# Nanobody mutations against holo-[acyl-carrier-protein] synthase

The target is holo-[acyl-carrier-protein] synthase from Actinomycetota, an enzyme that attaches phosphopantetheine to acyl carrier proteins. The binding site spans strands, a helix and nearby loops.

Target sequence: MNIRTGIDAVDLPRFRLALQRTPQMSRRLFTDDEVQSVAGRPESLAARFCVKEATMKLLGVGLGAVRFQEIETLRLASGAPVLRLSGTAARLARDCGCVEFALSLTHTKLLAIAHVVALIEG

Starting nanobody: QVQLVESGGGLVQPGGSLRLSCAASGFTISSNLMTWVRQAPGKGPEWIAVIYPSGNIVRTDSTKGRFTISRDNAKNTLYLQMTSLKPEDTALYYCAKVDIVTQEIAYRGPGTQVTVSS

Modelled complex:
Amino acid sequence: MNIRTGIDAVDLPRFRLALQRTPQMSRRLFTDDEVQSVAGRPESLAARFCVKEATMKLLGVGLGAVRFQEIETLRLASGAPVLRLSGTAARLARDCGCVEFALSLTHTKLLAIAHVVALIEG
Amino acid sequence: QVQLVESGGGLVQPGGSLRLSCAASGFTISSNLMTWVRQAPGKGPEWIAVIYPSGNIVRTDSTKGRFTISRDNAKNTLYLQMTSLKPEDTALYYCAKVDIVTQEIAYRGPGTQVTVSS
Repeated sequence: MNIRTGIDAVDLPRFRLALQRTPQMSRRLFTDDEVQSVAGRPESLAARFCVKEATMKLLGVGLGAVRFQEIETLRLASGAPVLRLSGTAARLARDCGCVEFALSLTHTKLLAIAHVVALIEG
Repeated sequence: QVQLVESGGGLVQPGGSLRLSCAASGFTISSNLMTWVRQAPGKGPEWIAVIYPSGNIVRTDSTKGRFTISRDNAKNTLYLQMTSLKPEDTALYYCAKVDIVTQEIAYRGPGTQVTVSS
């Protein structure tokens, strides 16, 4: 078993401003499930954006290779975050041999950050 | 072919205990994300607990720690230990193999009924 990781952080005031200036950005970045899971809270959405970027780094790809909506952070009933992949992101994760994901998210008033770890088989 | 077969359900009084079993064949449970799900009449499915290949466990808060997921890798069998059972725990309980990439149930068993009634 090997380990791969990705980490990302964003300036929270700047992220809020970007969403305000471009209202359609939320629909391009997040699925309805993601928005619902955090009741639309900007700081929580910013952390989920960090998960998307961290996951792309973990998979070794950049913008254009996967769509942001293909990388989702949802919540289990326990409140724990879980990673859900679809489309090209799902295929890349399987090609890498990903067998388990772990993620952690946090924010301050100024910063949102996420760390994603994958166990790789074989 | 993949099969999951649950057992251990039945009628039990409030406060009682049950241990559910899920025998798996066609794949190795220790290499996969496994879960117990319950479905009460007129309600959507509720994921009770998941166990990851690493052995890491995540549980729903709704059971307040009364239910424990475990596995016996030598028997390729998943377990759910239920204690302090309440009438609201009445449901069909089934185990499932989950695709860790998509978080979708890939295979499930037919389930075993748990009925908690005085």

Every structure and binding outcome here is computed rather than measured. Each mutant is built from and compared with the reference, the best design so far. Numbering is sequential along each chain, and residues are the binder's unless marked as the target's.

## D to Y at position 99

D99, in CDR3, forms a salt bridge with target R94. Will tyrosine let the binder engage the target more strongly?

Prediction: No, far less strongly. The mutant has no reliable modelled position, probably because neutral tyrosine cannot replace the charge pairing.

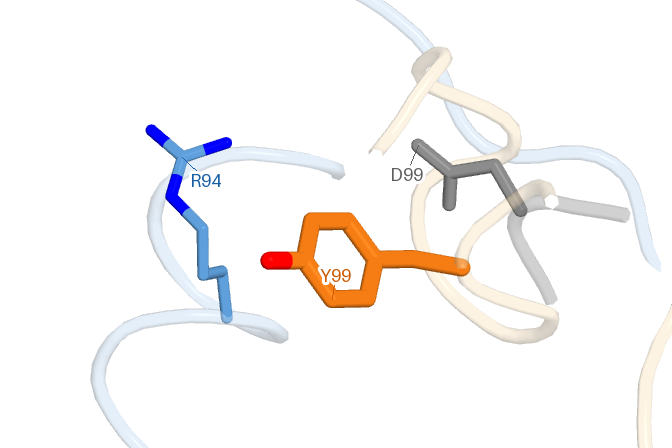
D to Y at position 99 beside target R94, with the old side chain gray, the new orange and the target blue. Only one of the repeated predictions is pictured each time, with dashes for its possible hydrogen bonds; the discussion ignores those that don't recur across predictions.

## P to G at position 53, V to L at position 101

P53, in CDR2, grazes target V99 and E100. V101 packs against target L85, A90, A93 and R94, and shares a backbone hydrogen bond with that leucine. Is this mutant a worse binder than the reference?

Prediction: Yes, it binds worse. Its placement is uncertain. Glycine's flexibility or leucine's extra length could be responsible.

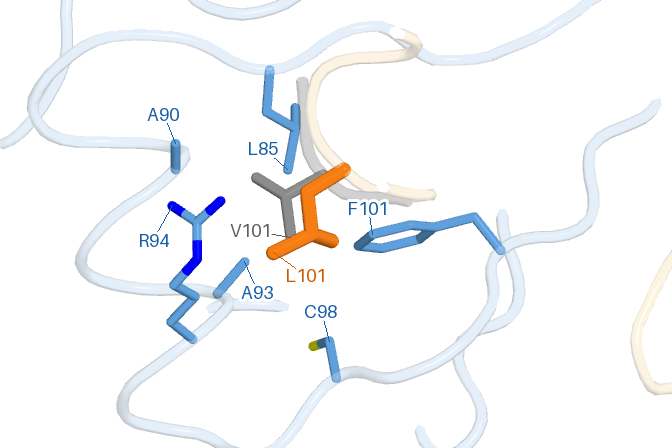
V to L at position 101, amid target L85, A90, A93 and R94.

## V to T at position 58, D to A at position 99

V58 rests against target L76, while D99 pairs with target R94. Suppose someone swaps in threonine and alanine. Is that an upgrade for binding?

Prediction: No, a large downgrade. No convincing complex emerges. Losing the salt bridge is a plausible cause, though threonine may contribute.

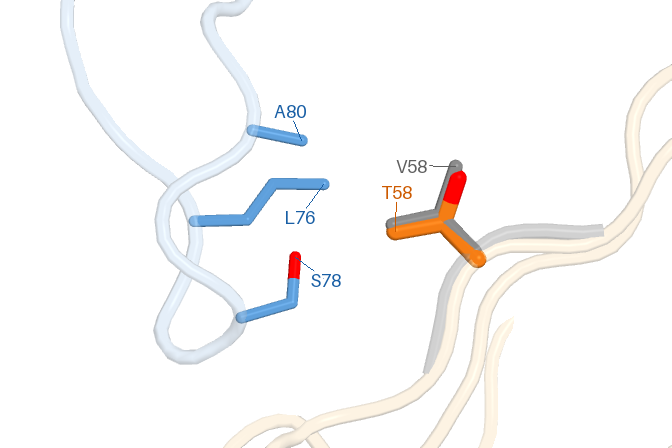
V to T at position 58, overlaid on the reference pose near target L76, S78 and A80.

## S to Y at position 54

S54 hydrogen-bonds to target E100 through both backbone and side chain. Does the tyrosine mutant retain less affinity than the reference?

Prediction: Yes, far less. Its binding geometry is unresolved. The large ring probably cannot fit where serine's hydroxyl meets the glutamate.

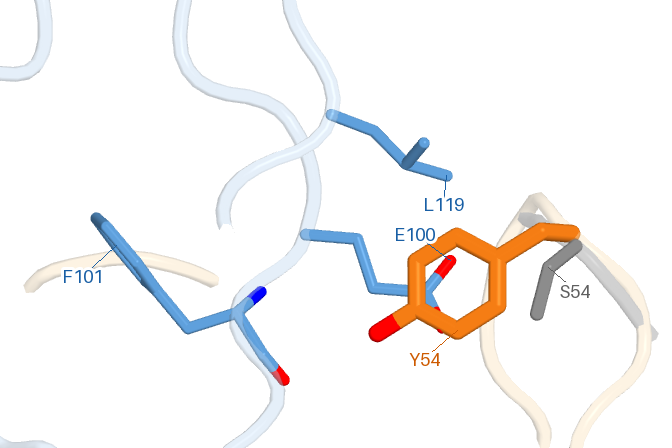
S to Y at position 54, overlaid on the reference pose near target E100, F101 and L119.

## I to V at position 100

I100 lies against target V99 and E100. Will valine let the binder engage the target more strongly?

Prediction: Yes, more strongly, and this mutant becomes the reference. V100 packs against target V99 alone. Being shorter but still branched and nonpolar, it may sit more comfortably beside the strand.

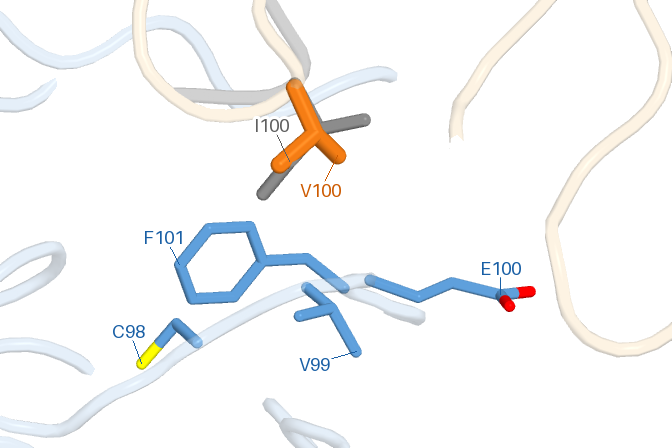
I to V at position 100, with target C98, V99, E100 and F101.

## R to K at position 59

R59 only brushes target S78. Is the binder worse than the reference with lysine here?

Prediction: No, it binds about the same, so arginine stays. Lysine keeps both the positive charge and the marginal contact.

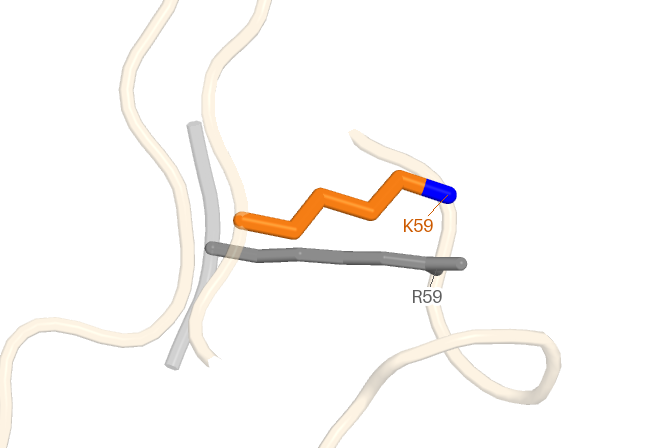
R to K at position 59, with no target residue near enough to draw.

## V to Y at position 100, V to F at position 101

V100 contacts target V99, and V101 nestles between target L85 and the helix. Would swapping in two aromatic residues be an upgrade?

Prediction: No, a large downgrade. The binder cannot be placed reliably. Crowding seems likely, but either ring could cause it.

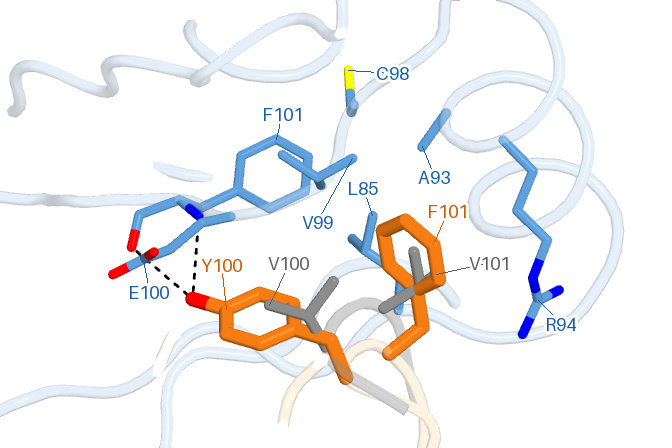
V to Y at position 100 and V to F at position 101, near target L85, A93, R94 and V99.

## Y to S at position 52

Y52 leans against target E100. Does the serine mutant retain less affinity than the reference?

Prediction: Yes, much less, with no dependable bound arrangement. Serine still offers a hydroxyl, which suggests that the ring's packing surface is what matters.

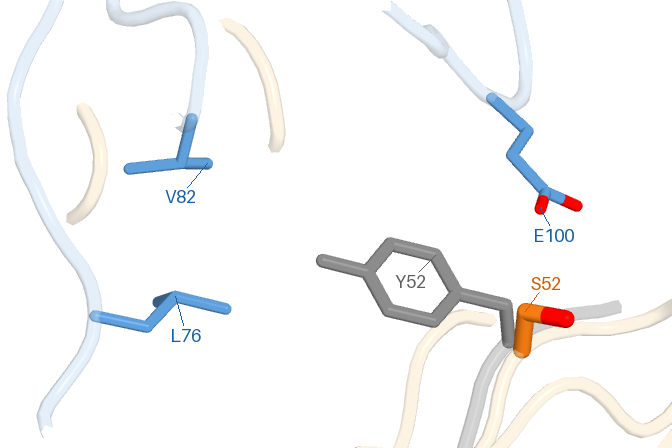
Y to S at position 52, overlaid on the reference pose near target L76, V82 and E100.

## D to R at position 99

D99 offers its negative charge to target R94. Will arginine let the binder engage more strongly?

Prediction: No, far less strongly. The interface is uncertain, but the reversed charge probably turns attraction into repulsion.

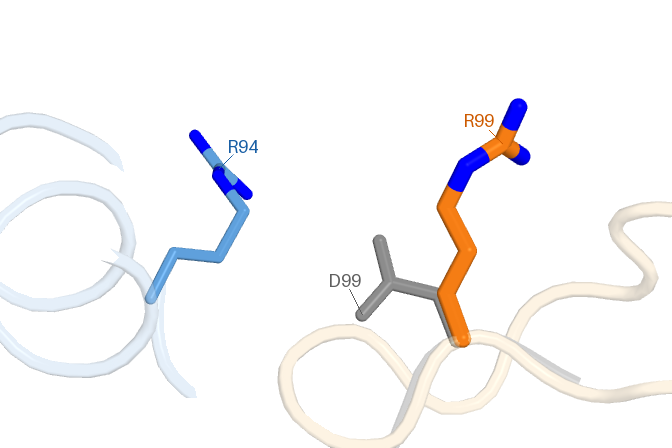
D to R at position 99, beside target R94.

## D to P at position 99, V to I at position 101

D99 bridges to target R94, and V101 meets target L85 and the helix. Is the binder worse than the reference after both mutations?

Prediction: Yes, it binds far worse and lacks a clear placement. Proline removes the charge and constrains the backbone, a likely cost, although isoleucine's share cannot be separated.

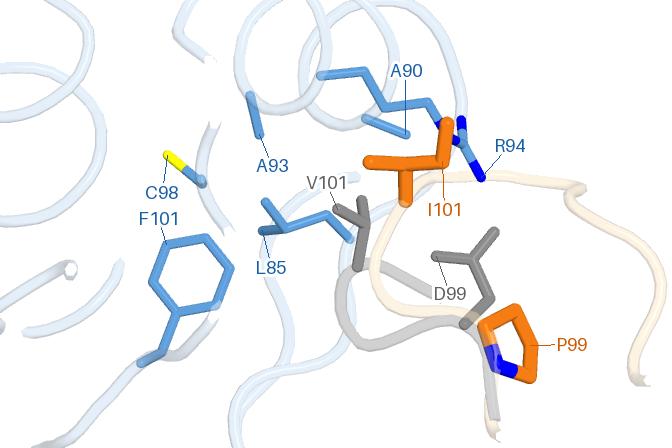
D to P at position 99 and V to I at position 101, overlaid on the reference pose near target L85, A93 and R94.

## P to G at position 53

P53 lightly touches target V99 and E100. Suppose someone swaps in glycine alone. Is that an upgrade?

Prediction: No, a downgrade. G53 keeps only a faint contact with target E100. Removing the ring probably sacrifices nonpolar surface and may loosen CDR2.

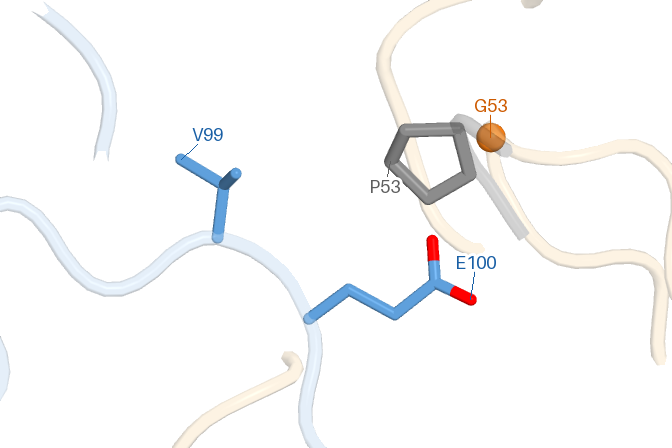
P to G at position 53, with target V99 and E100.

## R to Y at position 59

R59 just reaches target S78. Does the tyrosine mutant retain less affinity than the reference?

Prediction: No, it retains about the same, and the reference stands. Tyrosine also skims target S78, suggesting that this position is too peripheral for its charge to matter.

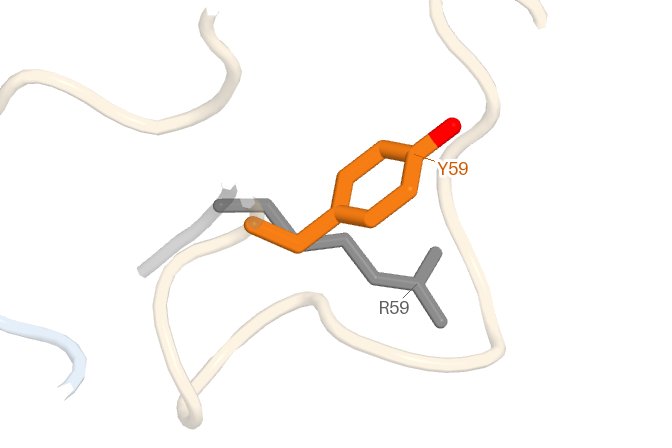
R to Y at position 59, with no target residue near enough to draw.

## P to V at position 53

P53 makes only glancing contact with target V99 and E100. Will valine let the binder engage more strongly?

Prediction: Yes, more strongly, and the mutation is carried forward. V53 packs against target V99, so its branched side chain probably supplies hydrophobic contact that proline and glycine miss.

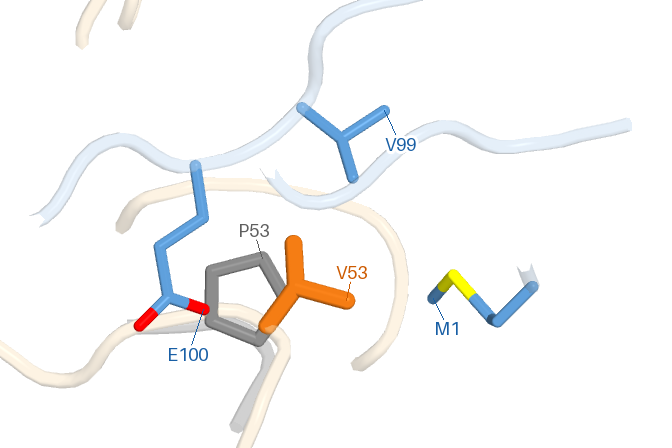
P to V at position 53, with target M1, V99 and E100.

## D to W at position 99

D99 still pairs with target R94. Is the binder worse than the reference with tryptophan here?

Prediction: Yes, it binds far worse, and no trustworthy complex results. A broad aromatic surface apparently cannot substitute for the salt bridge.

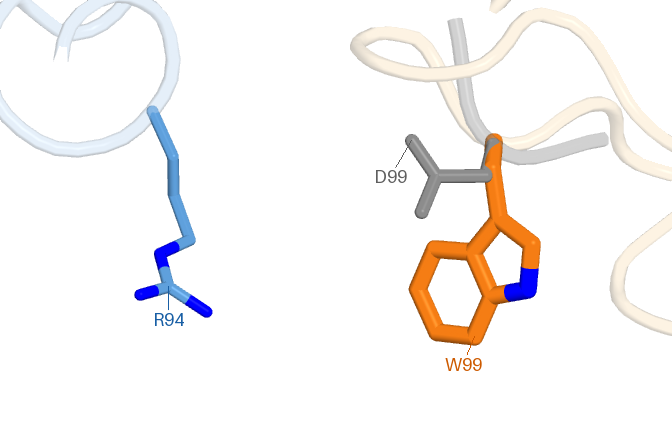
D to W at position 99, beside target R94.

## Y to F at position 52, V to D at position 58

Y52 contacts target E100, and V58 contacts target L76. Would swapping in phenylalanine and aspartate be an upgrade?

Prediction: Yes, an upgrade, and both join the reference. F52 packs against target L76 as well as E100. D58 still touches target L76 and adds hydrogen bonds to the backbone of target A77 and S78 and to that serine's side chain. The gain could come from ring packing, polar anchoring of the loop, or both.

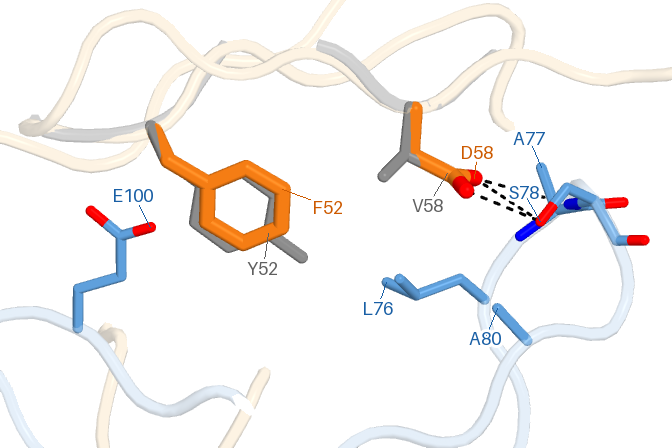
Y to F at position 52 and V to D at position 58, with target L76, A77, S78 and E100.

## V to W at position 100

V100 sits against target V99. Does the tryptophan mutant retain less affinity than the reference?

Prediction: Yes, far less. W100 reaches target C98, V99 and F101, and binder V53 gains a backbone hydrogen bond to target E100. However, V53 loses its packing with target V99, as does binder V101 with target A93. The bulky ring seems to make its contacts at its neighbours' expense.

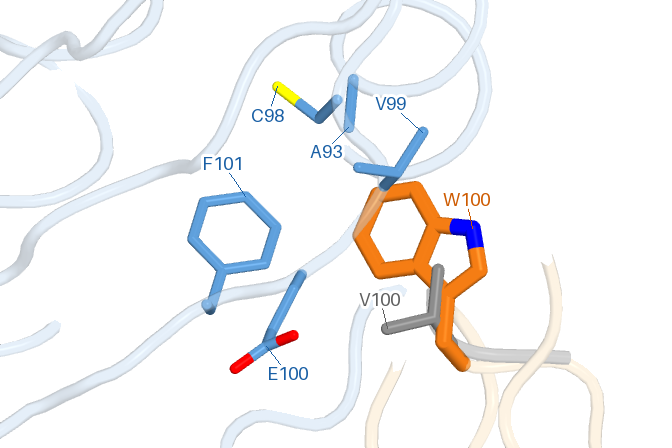
V to W at position 100, with target A93, C98, V99, E100 and F101.

## V to A at position 53

V53 presses against target V99. Will alanine let the binder engage more strongly?

Prediction: No, less strongly, so valine stays. A53 merely grazes target V99 and E100, probably because its methyl group is too short to pack well.

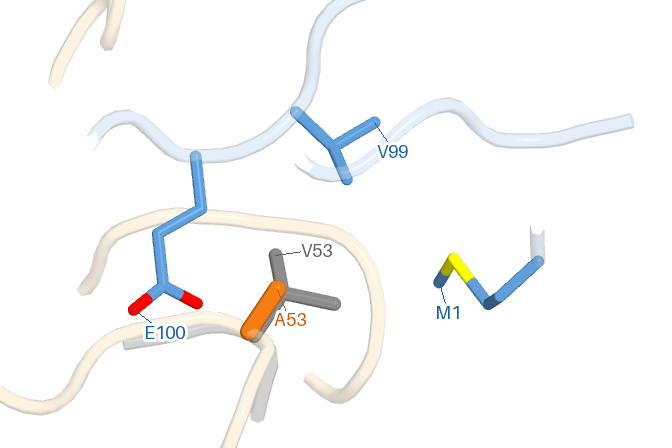
V to A at position 53, with target M1, V99 and E100.

## What this target wants from a binder

The best design overall carries F52, V53, D58 and V100, and is predicted to bind far better than the start, with a confidently modelled interface.

Final sequence: QVQLVESGGGLVQPGGSLRLSCAASGFTISSNLMTWVRQAPGKGPEWIAVIFVSGNIDRTDSTKGRFTISRDNAKNTLYLQMTSLKPEDTALYYCAKVDVVTQEIAYRGPGTQVTVSS

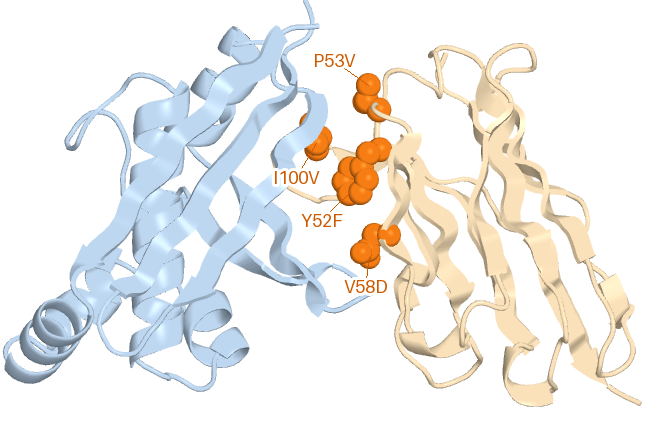
The final complex, with the target pale blue, the binder pale orange and side chains that differ from the start as orange spheres.

In CDR3, the predictions favor aspartate at position 99, opposite target R94, and compact valines at 100 and 101, against target V99 and between target L85 and the helix respectively. Position 101 is only mutated alongside others, so its preference is less certain. Q103, never varied, contacts target V82 and R84 and hydrogen-bonds to the backbone of target L83.

In CDR2, they favor an aromatic ring at 52, a branched nonpolar residue at 53 and a small hydrogen-bonding serine at 54. Aspartate at 58, facing target A77 and S78, is favored together with F52. Position 59 tolerates lysine or tyrosine.

The predictions argue against removing the charge at 99, losing the ring at 52, shrinking 53, or putting bulky aromatics at 54 or 100.